The target was the SCP2 domain-containing protein from Gammaproteobacteria, and the binder was a nanobody; residues are numbered sequentially along each chain as shown.

Target sequence: MDDDQLIAKLRARFDAEAAENVSAIYQFDLDDVEDYHMTIDHGSLDIQPGRHPDPSVTISSDTTTLMALVKKELNAMQALLTGKVKVKGDIGLASRLPKLFSRSSP
Starting binder sequence: QVQLVESGGGLVQAGGSLRLSCVVSGSDLDEFDVGWYRQAPGKQRELVAAILKGGTPQYVDSVKGRFTISKDNAKKTVYLQMNSLKPEDTADYFCNLDDDDNPDINVWGQGTQVTVSS

Here is the predicted structure of the unmutated complex.
Amino acid sequence: MDDDQLIAKLRARFDAEAAENVSAIYQFDLDDVEDYHMTIDHGSLDIQPGRHPDPSVTISSDTTTLMALVKKELNAMQALLTGKVKVKGDIGLASRLPKLFSRSSP
Amino acid sequence: QVQLVESGGGLVQAGGSLRLSCVVSGSDLDEFDVGWYRQAPGKQRELVAAILKGGTPQYVDSVKGRFTISKDNAKKTVYLQMNSLKPEDTADYFCNLDDDDNPDINVWGQGTQVTVSS
């Protein structure tokens, strides 16, 4: 999928209540579109293109894999085993993504 | 509250063996995906071996034939037997329990250091 579709899907699924106790910077290194970083700060969401200088966690994948992980359509350990995703930094923050983006799309 | 404690790391010469243990308290093992991860200095953390809930052991290519993951549900312990160790296996090793049905339950230990000298 393209990056406009990815960003729109993430924004639509964001659960601000689930993010109330989260303060983190997610770097997404995407191999099929440009990179993005996402700042979550006590229930707010900011998504910007490019690289953040000091992310809490870096997740490397393609856009299809990222959305499948967020939607829990792909098992995270299975994706790591097959090399579909790589994680650097706080892997506990990476595992929180499905909860943070748990709203159903309209 | 679920807690994990890893042990068994240390310094070993290349070609040697180590057995890592991960003792789980506060829950039964059979409800989880279990995995061993490693992180070398300056590198991404990578999964090296896993047993998914209801499944059999799986490995990344770099450790197949050398590492064996197992679990003992009665002792609530996950093991990683590491044989034929290489300097590139040097890393912090972390045990993980993940409940695929409940994203609030993803638990890590503090890690155990493995150093393989040439």

The structures described here, and every gain, loss or absence of change in binding, are computed estimates and not measurements.

The first step combined two changes, Q58D in CDR2 and D104Y in CDR3, in the parent sequence, meaning the best design so far. The binder's Q58 had hydrogen-bonded to the target's Q78 and rested against L81, while D104 had contacted K99 and formed a salt bridge with it. Q58D with D104Y in the binder: likely on par with the parent sequence, which was kept. D58 still met L81 but lost the hydrogen bond, and Y104 lay against the target's K99 and S102. The broad tyrosine surface may have offset the lost charge pairing.

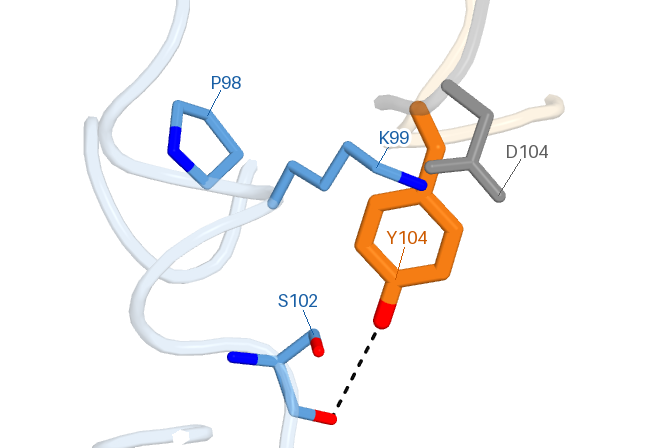
Close-up of D104Y, with the old binder laid onto the new pose: old side chain gray, new one orange, and target residues P98, K99 and S102 blue. These views use one predicted model apiece and draw its polar contacts as dashes; the text follows the consensus of the predictions, so the two can differ.

The second step joined D104E to N106S, both in CDR3. D104 again began with its salt bridge to the target's K99, and N106 lay against S95. The pair appeared inconsequential for predicted binding, and the parent sequence stood. E104 kept contact with K99 without a modelled salt bridge, and S106 only grazed S95. Both replacements stayed polar, which may be why little changed.

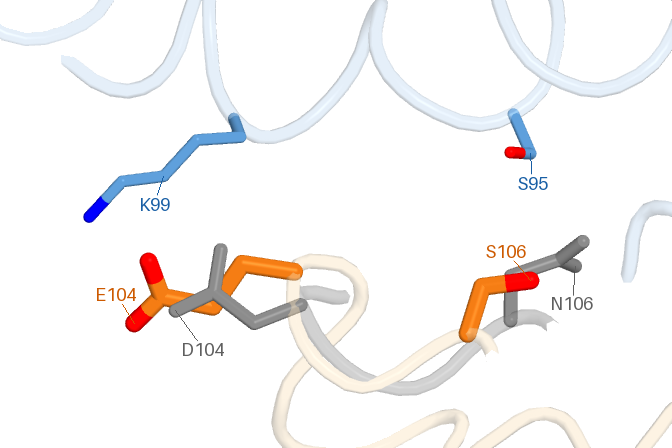
Close-up of D104E and N106S, with target residues S95 and K99.

In the third step, D33T in CDR1 accompanied N106I in CDR3. D33 had hydrogen-bonded to the target's N75 and lain against M77; N106 had contacted S95. Together the changes appeared to impair predicted binding, and neither was carried forward. The model placed the variant too uncertainly for its contacts to be read. Loss of the negative charge at position 33 may have contributed, though the two changes were not separated.

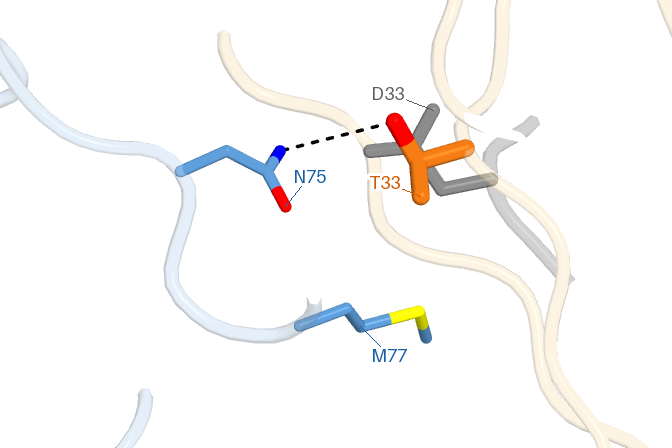
Close-up of D33T, with target residues N75 and M77.

The fourth step brought together G35Q in CDR1 and D99G in CDR3. G35 had made only slight contact with the target's M77, and D99 only slight contact with K72. The binder with both changes should bind the target far less avidly than the parent sequence, which was retained. No dependable placement was predicted. One possible reason is size, since glutamine is much larger than the glycine it replaced.

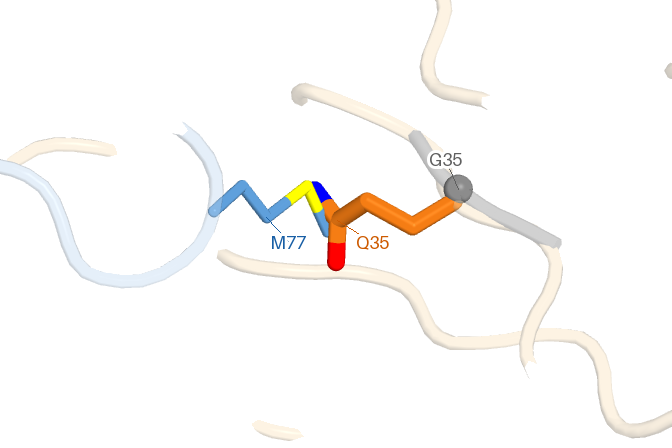
Close-up of G35Q, with the variant laid onto the earlier design's pose and target residue M77 shown.

In the fifth step, Q58E in CDR2 and N102D in CDR3 were examined. Q58 had its hydrogen bond to the target's Q78 and its contact with L81, whereas N102 had no steady partner. Predicted binding was essentially unaffected, and the parent sequence remained in place. E58 kept L81 but not the hydrogen bond, and D102 came only lightly against K72. A weak attraction between D102 and that lysine may have helped to balance the loss.

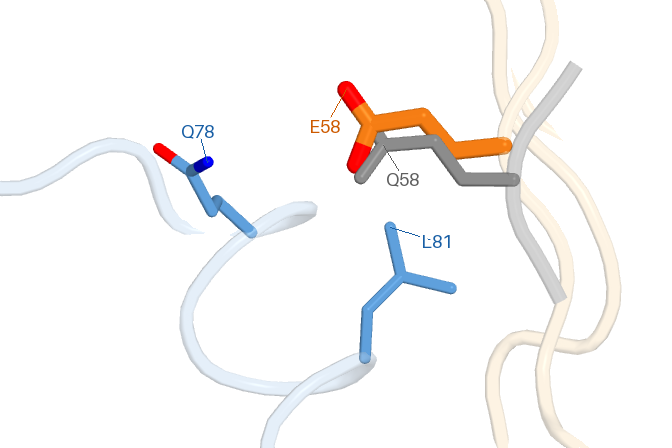
Close-up of Q58E, with target residues Q78 and L81.

The sixth step united D28T in CDR1 with N106F in CDR3. D28 had no steady contact with the target, and N106 touched S95. D28T with N106F in the binder: likely a far better binder than the parent sequence, so both changes were carried forward. F106 now lay against the target's I91, G92 and S95. Elsewhere, D98 gained a hydrogen bond to S95 and a salt bridge with K99, and the backbone of D99 hydrogen-bonded to K99; N96 lost M77, and D104 lost K99. The large, nonpolar phenylalanine probably suited the surface around I91, although the share owed to D28T is unknown.

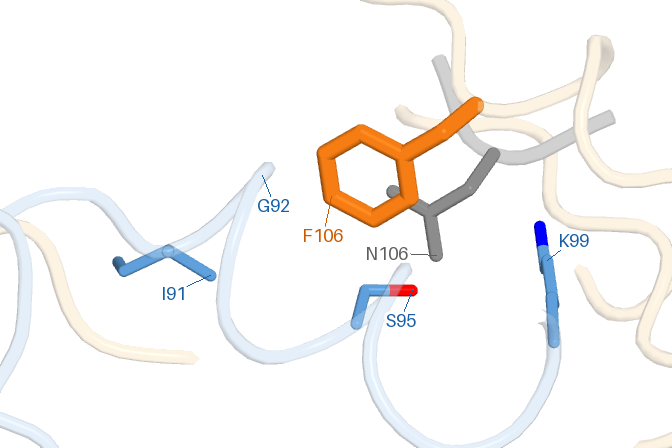
Close-up of N106F, with target residues I91, G92, S95 and K99.

The seventh step placed three changes in this new parent sequence: G35R in CDR1, Y59F in CDR2 and N96T in CDR3. G35 and N96 had each touched the target's M77 lightly, and Y59 had done the same with L81. The combination appeared strongly detrimental to predicted binding and was dropped. Its pose was too uncertain to interpret. Arginine's bulk and charge beside the nonpolar M77 offer a plausible explanation, but not an isolated one.

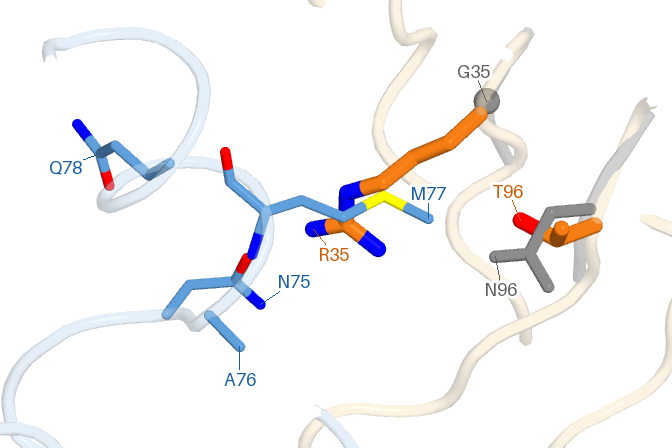
Close-up of G35R and N96T, with the variant laid onto the earlier design's pose and target residues N75, A76, M77 and Q78 shown.

In the eighth step, K53S in CDR2 was combined with D100Q in CDR3. K53 had no steady contact, and D100 lay only loosely near the target's K72, N75 and K99. The two changes appeared to improve predicted binding, and both entered the parent sequence. Q100 kept the same loose contacts and added R103; A50 of the binder gained M77, while Q58 lost L81. These modest shifts do not clearly explain the gain.

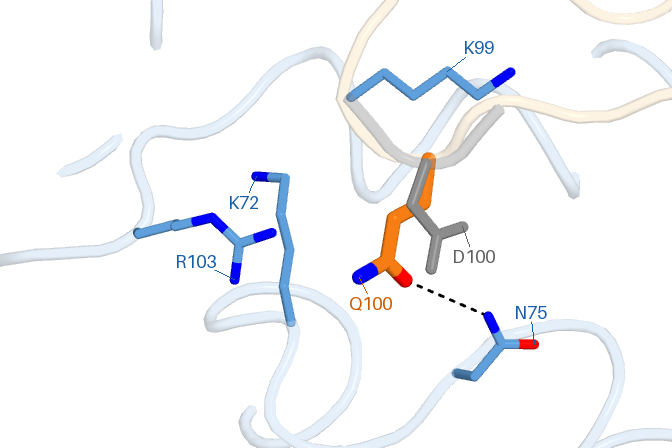
Close-up of D100Q, with target residues K72, N75, K99 and R103.

The ninth step coupled D30S in CDR1 with P103T in CDR3. D30 had no steady contact, whereas P103 lay against the target's R96 and K99 and hydrogen-bonded to R96 through its backbone. The binder with these changes should bind the target less avidly than the parent sequence, which was kept. T103 held no steady contact, and the salt bridges from D98 to K99 and from D101 to R103 disappeared, as did the D99 backbone bond to K99. Threonine's smaller nonpolar surface may have served this position less well.

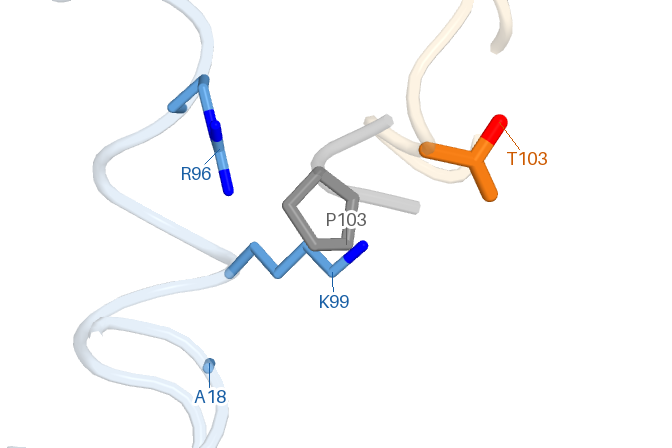
Close-up of P103T, with target residues A18, R96 and K99.

The tenth step changed three CDR3 residues at once: N102D, P103H and F106L. N102 had a backbone hydrogen bond to the target's K99, P103 had its contacts with R96 and K99, and F106 covered I91, G92 and S95. Here predicted binding was greatly diminished, and the parent sequence was unchanged. D102 formed a salt bridge with K99, and H103 moved to K72 and P98, but L106 kept only G92. D104 also gained a salt bridge with K99, while D98 lost its own. The new charge pairs apparently did not make up for the reduced nonpolar contact.

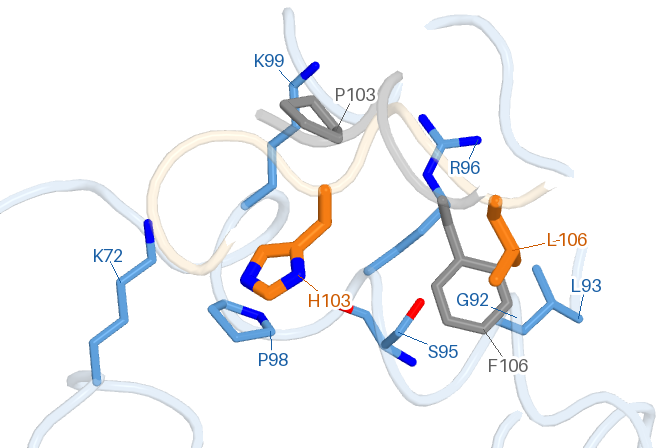
Close-up of P103H and F106L, with target residues K72, G92, L93, S95, R96, P98 and K99.

The eleventh step set D33S in CDR1 beside F106L in CDR3. D33 had its hydrogen bond to the target's N75 and its contact with M77, and F106 again covered I91, G92 and S95. D33S with F106L in the binder: likely a far poorer binder than the parent sequence, so neither change was kept. S33 held the bond to N75 but lost M77, and L106 only skimmed G92 and S95. The D98 salt bridge and D99 backbone bond to K99 were also lost. Leucine, lacking an aromatic ring, may be a weak substitute for phenylalanine here.

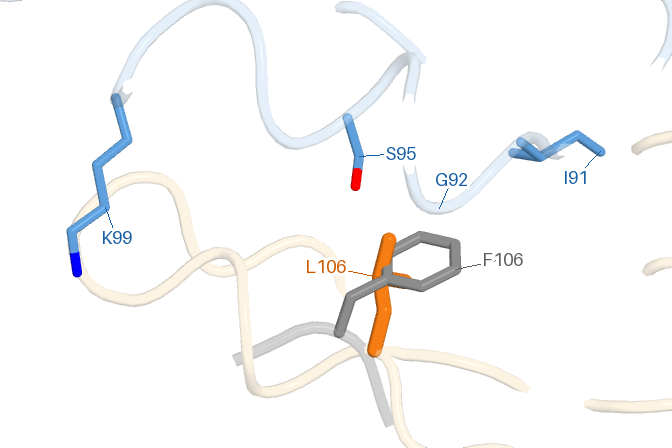
Close-up of F106L, with target residues I91, G92, S95 and K99.

In the twelfth step, D33L in CDR1 was paired with Q58Y in CDR2. D33 was bound to the target's N75 and lay against M77, and Q58 had only light contact with Q78 and L81. The pair appeared highly detrimental to predicted binding, and the parent sequence was retained. The modelled placement was not dependable. Leucine cannot replace aspartate's polar bond to N75, which may be part of the cause.

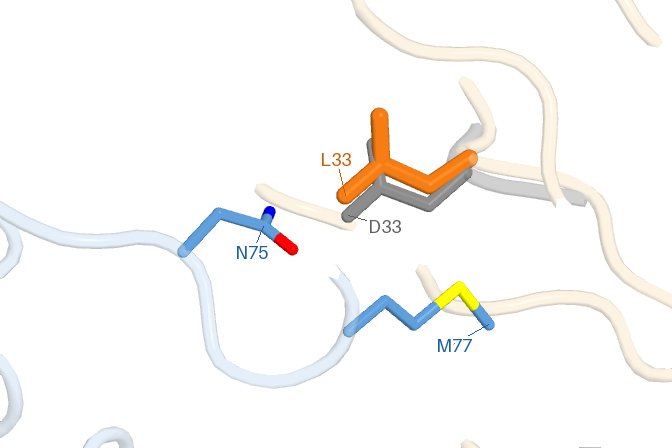
Close-up of D33L, with the variant laid onto the earlier design's pose and target residues N75 and M77 shown.

The thirteenth step matched L52Y in CDR2 with F106I in CDR3. L52 had lain against the target's N75 and M77, and F106 against I91, G92 and S95. Together they appeared to impair predicted binding severely, and the parent sequence stood. Y52 kept its old contacts, added Q78 and L81, and hydrogen-bonded to the backbone of Q78. I106, however, left I91 and G92 for R96 and K99, keeping S95. The loss of aromatic contact at position 106 may have outweighed what tyrosine added.

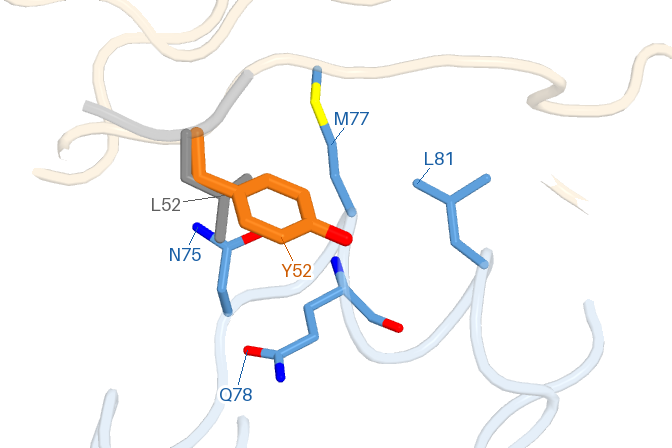
Close-up of L52Y, with target residues N75, M77, Q78 and L81.

The fourteenth step made three changes in CDR3: D99N, P103E and F106P. The backbone of D99 had bonded to the target's K99, P103 had contacted R96 and K99, and F106 had covered I91, G92 and S95. The binder carrying them should bind the target far less avidly than the parent sequence, which was kept. N99 turned its backbone bond to K72, E103 met R96 and K99 only lightly, and P106 had no steady contact. The D98 and D101 salt bridges also vanished. Proline's smaller, non-aromatic side chain may have been a poor stand-in for phenylalanine.

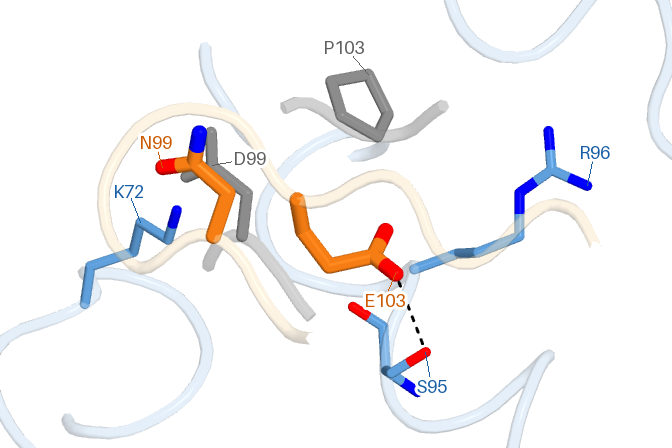
Close-up of P103E and D99N, with the old binder laid onto the new pose and target residues K72, S95 and R96 shown.

In the fifteenth step, V34R in CDR1 and F106D in CDR3 were examined. V34 had touched the target's M77 slightly, and F106 had its contacts with I91, G92 and S95. Predicted binding was diminished, and neither change was adopted. R34 still met M77 only slightly, while D106 exchanged the nonpolar contacts for a hydrogen bond to S95. A small charged group probably suits the surface near I91 less well than an aromatic one.

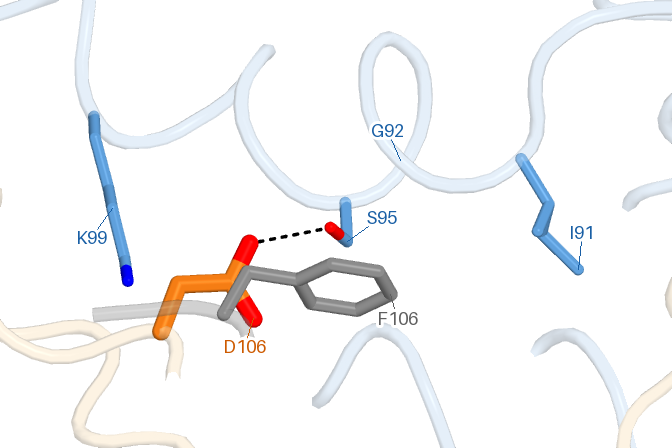
Close-up of F106D, with target residues I91, G92, S95 and K99.

The sixteenth step introduced G35V in CDR1 and A50I in CDR2. G35 had touched the target's M77 slightly, and A50 had lain against the same residue. G35V with A50I in the binder: likely a far poorer binder than the parent sequence, which remained. V35 and I50 both lay against M77, and I50 also reached L81, but D33 and L52 lost their contacts with M77. The added bulk may have displaced contacts already in place.

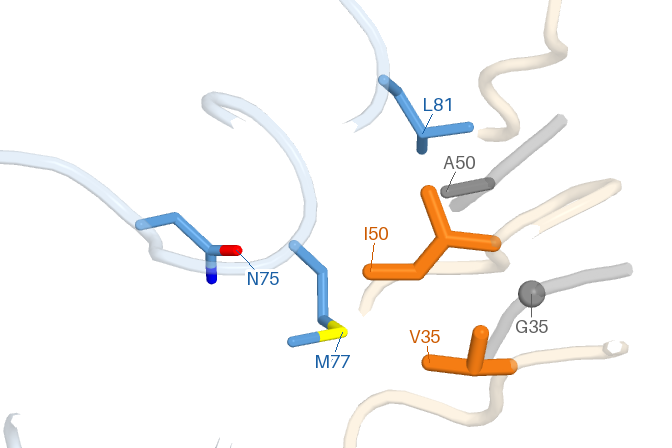
Close-up of A50I and G35V, with target residues N75, M77 and L81.

The seventeenth step comprised L29I in CDR1 with P103V and I105G in CDR3. L29 had no steady contact; P103 lay against the target's R96 and K99 with a backbone bond to R96, and the backbone of I105 bonded to K99. The three changes appeared beneficial to predicted binding, and all were carried forward. V103 kept the backbone bond and its contact with R96 and exchanged K99 for L100, whereas G105 only grazed K99. Q58 regained its hydrogen bond to Q78. Valine's nonpolar side chain may suit L100, though the three contributions were not separated.

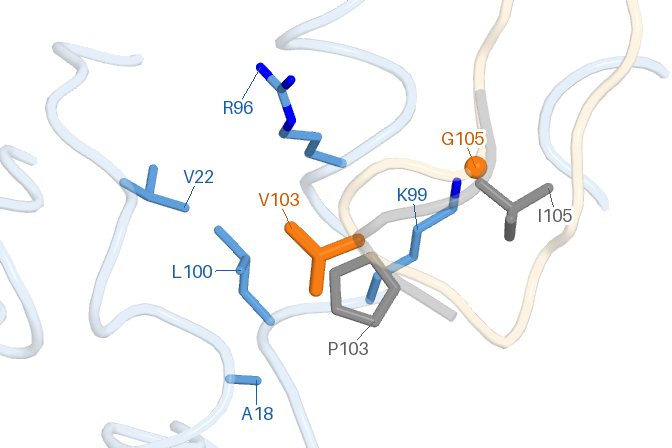
Close-up of P103V and I105G, with target residues A18, V22, R96, K99 and L100.

The eighteenth step assembled D98N, G105V and F106Y, all in CDR3. D98 had a salt bridge with the target's K99, G105 had slight contact with K99, and F106 covered I91, G92 and S95. Together they appeared to impair predicted binding markedly, and the parent sequence was kept. N98 lay loosely near A76 and M77, V105 had no steady contact, and Y106 kept only S95. Backbone bonds from D99, N102 and V103 were lost as well. Removing the charge that paired with K99 may have contributed.

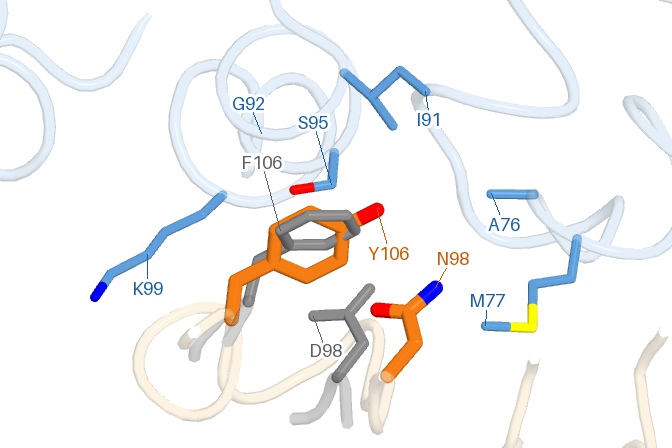
Close-up of F106Y and D98N, with target residues A76, M77, I91, G92, S95 and K99.

The best design was therefore the one reached at the seventeenth step, carrying D28T, L29I, K53S, D100Q, P103V, I105G and N106F. It was predicted to bind far better than the starting design.

Final binder sequence: QVQLVESGGGLVQAGGSLRLSCVVSGSTIDEFDVGWYRQAPGKQRELVAAILSGGTPQYVDSVKGRFTISKDNAKKTVYLQMNSLKPEDTADYFCNLDDQDNVDGFVWGQGTQVTVSS

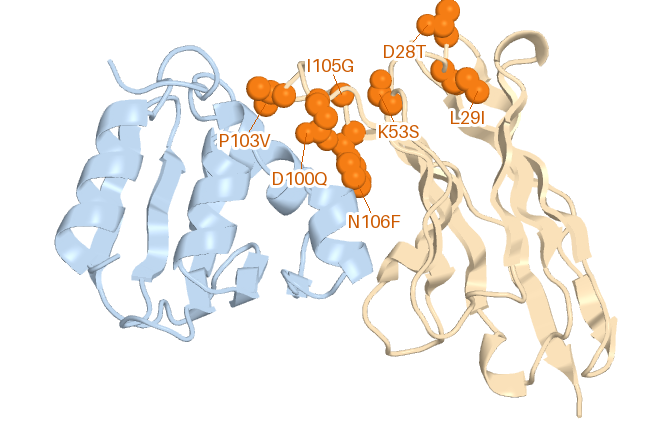
The whole final complex, with the target pale blue, the binder pale orange, and the side chains that differ from the start shown as orange spheres.

Taken together, the predictions favor a binder that joins a nonpolar surface to well-placed negative charge. Position 106 carried much of the interface: phenylalanine covered the target's I91, G92 and S95, and every later replacement there, whether leucine, isoleucine, proline, aspartate or tyrosine, came in a weaker predicted design, though always beside other changes. The framework residues Y37, R45 and W108 also met I91, while L47 and L52 served the nonpolar stretch around M77, L80 and L81.

The target's K99 and R96 favored acidic partners, supplied in the final model by D98 and D104. The early changes at D104 were nonetheless tolerated, so its charge was not strictly required in that setting. Aspartate at position 33 is best kept for N75 and M77, since threonine, serine and leucine all appeared in poorer designs. Position 103 seemed to favor a compact nonpolar residue, valine or proline, over threonine, histidine or glutamate. Position 58 accepted aspartate or glutamate early on, while tyrosine was seen only in a failing pair.

The predictions advise against enlarging G35, because glutamine, arginine and valine each accompanied a large loss. They also counsel against trading the phenylalanine at position 106 for extra polar contacts elsewhere. Because most changes were made in groups, these remain preferences, not proven rules.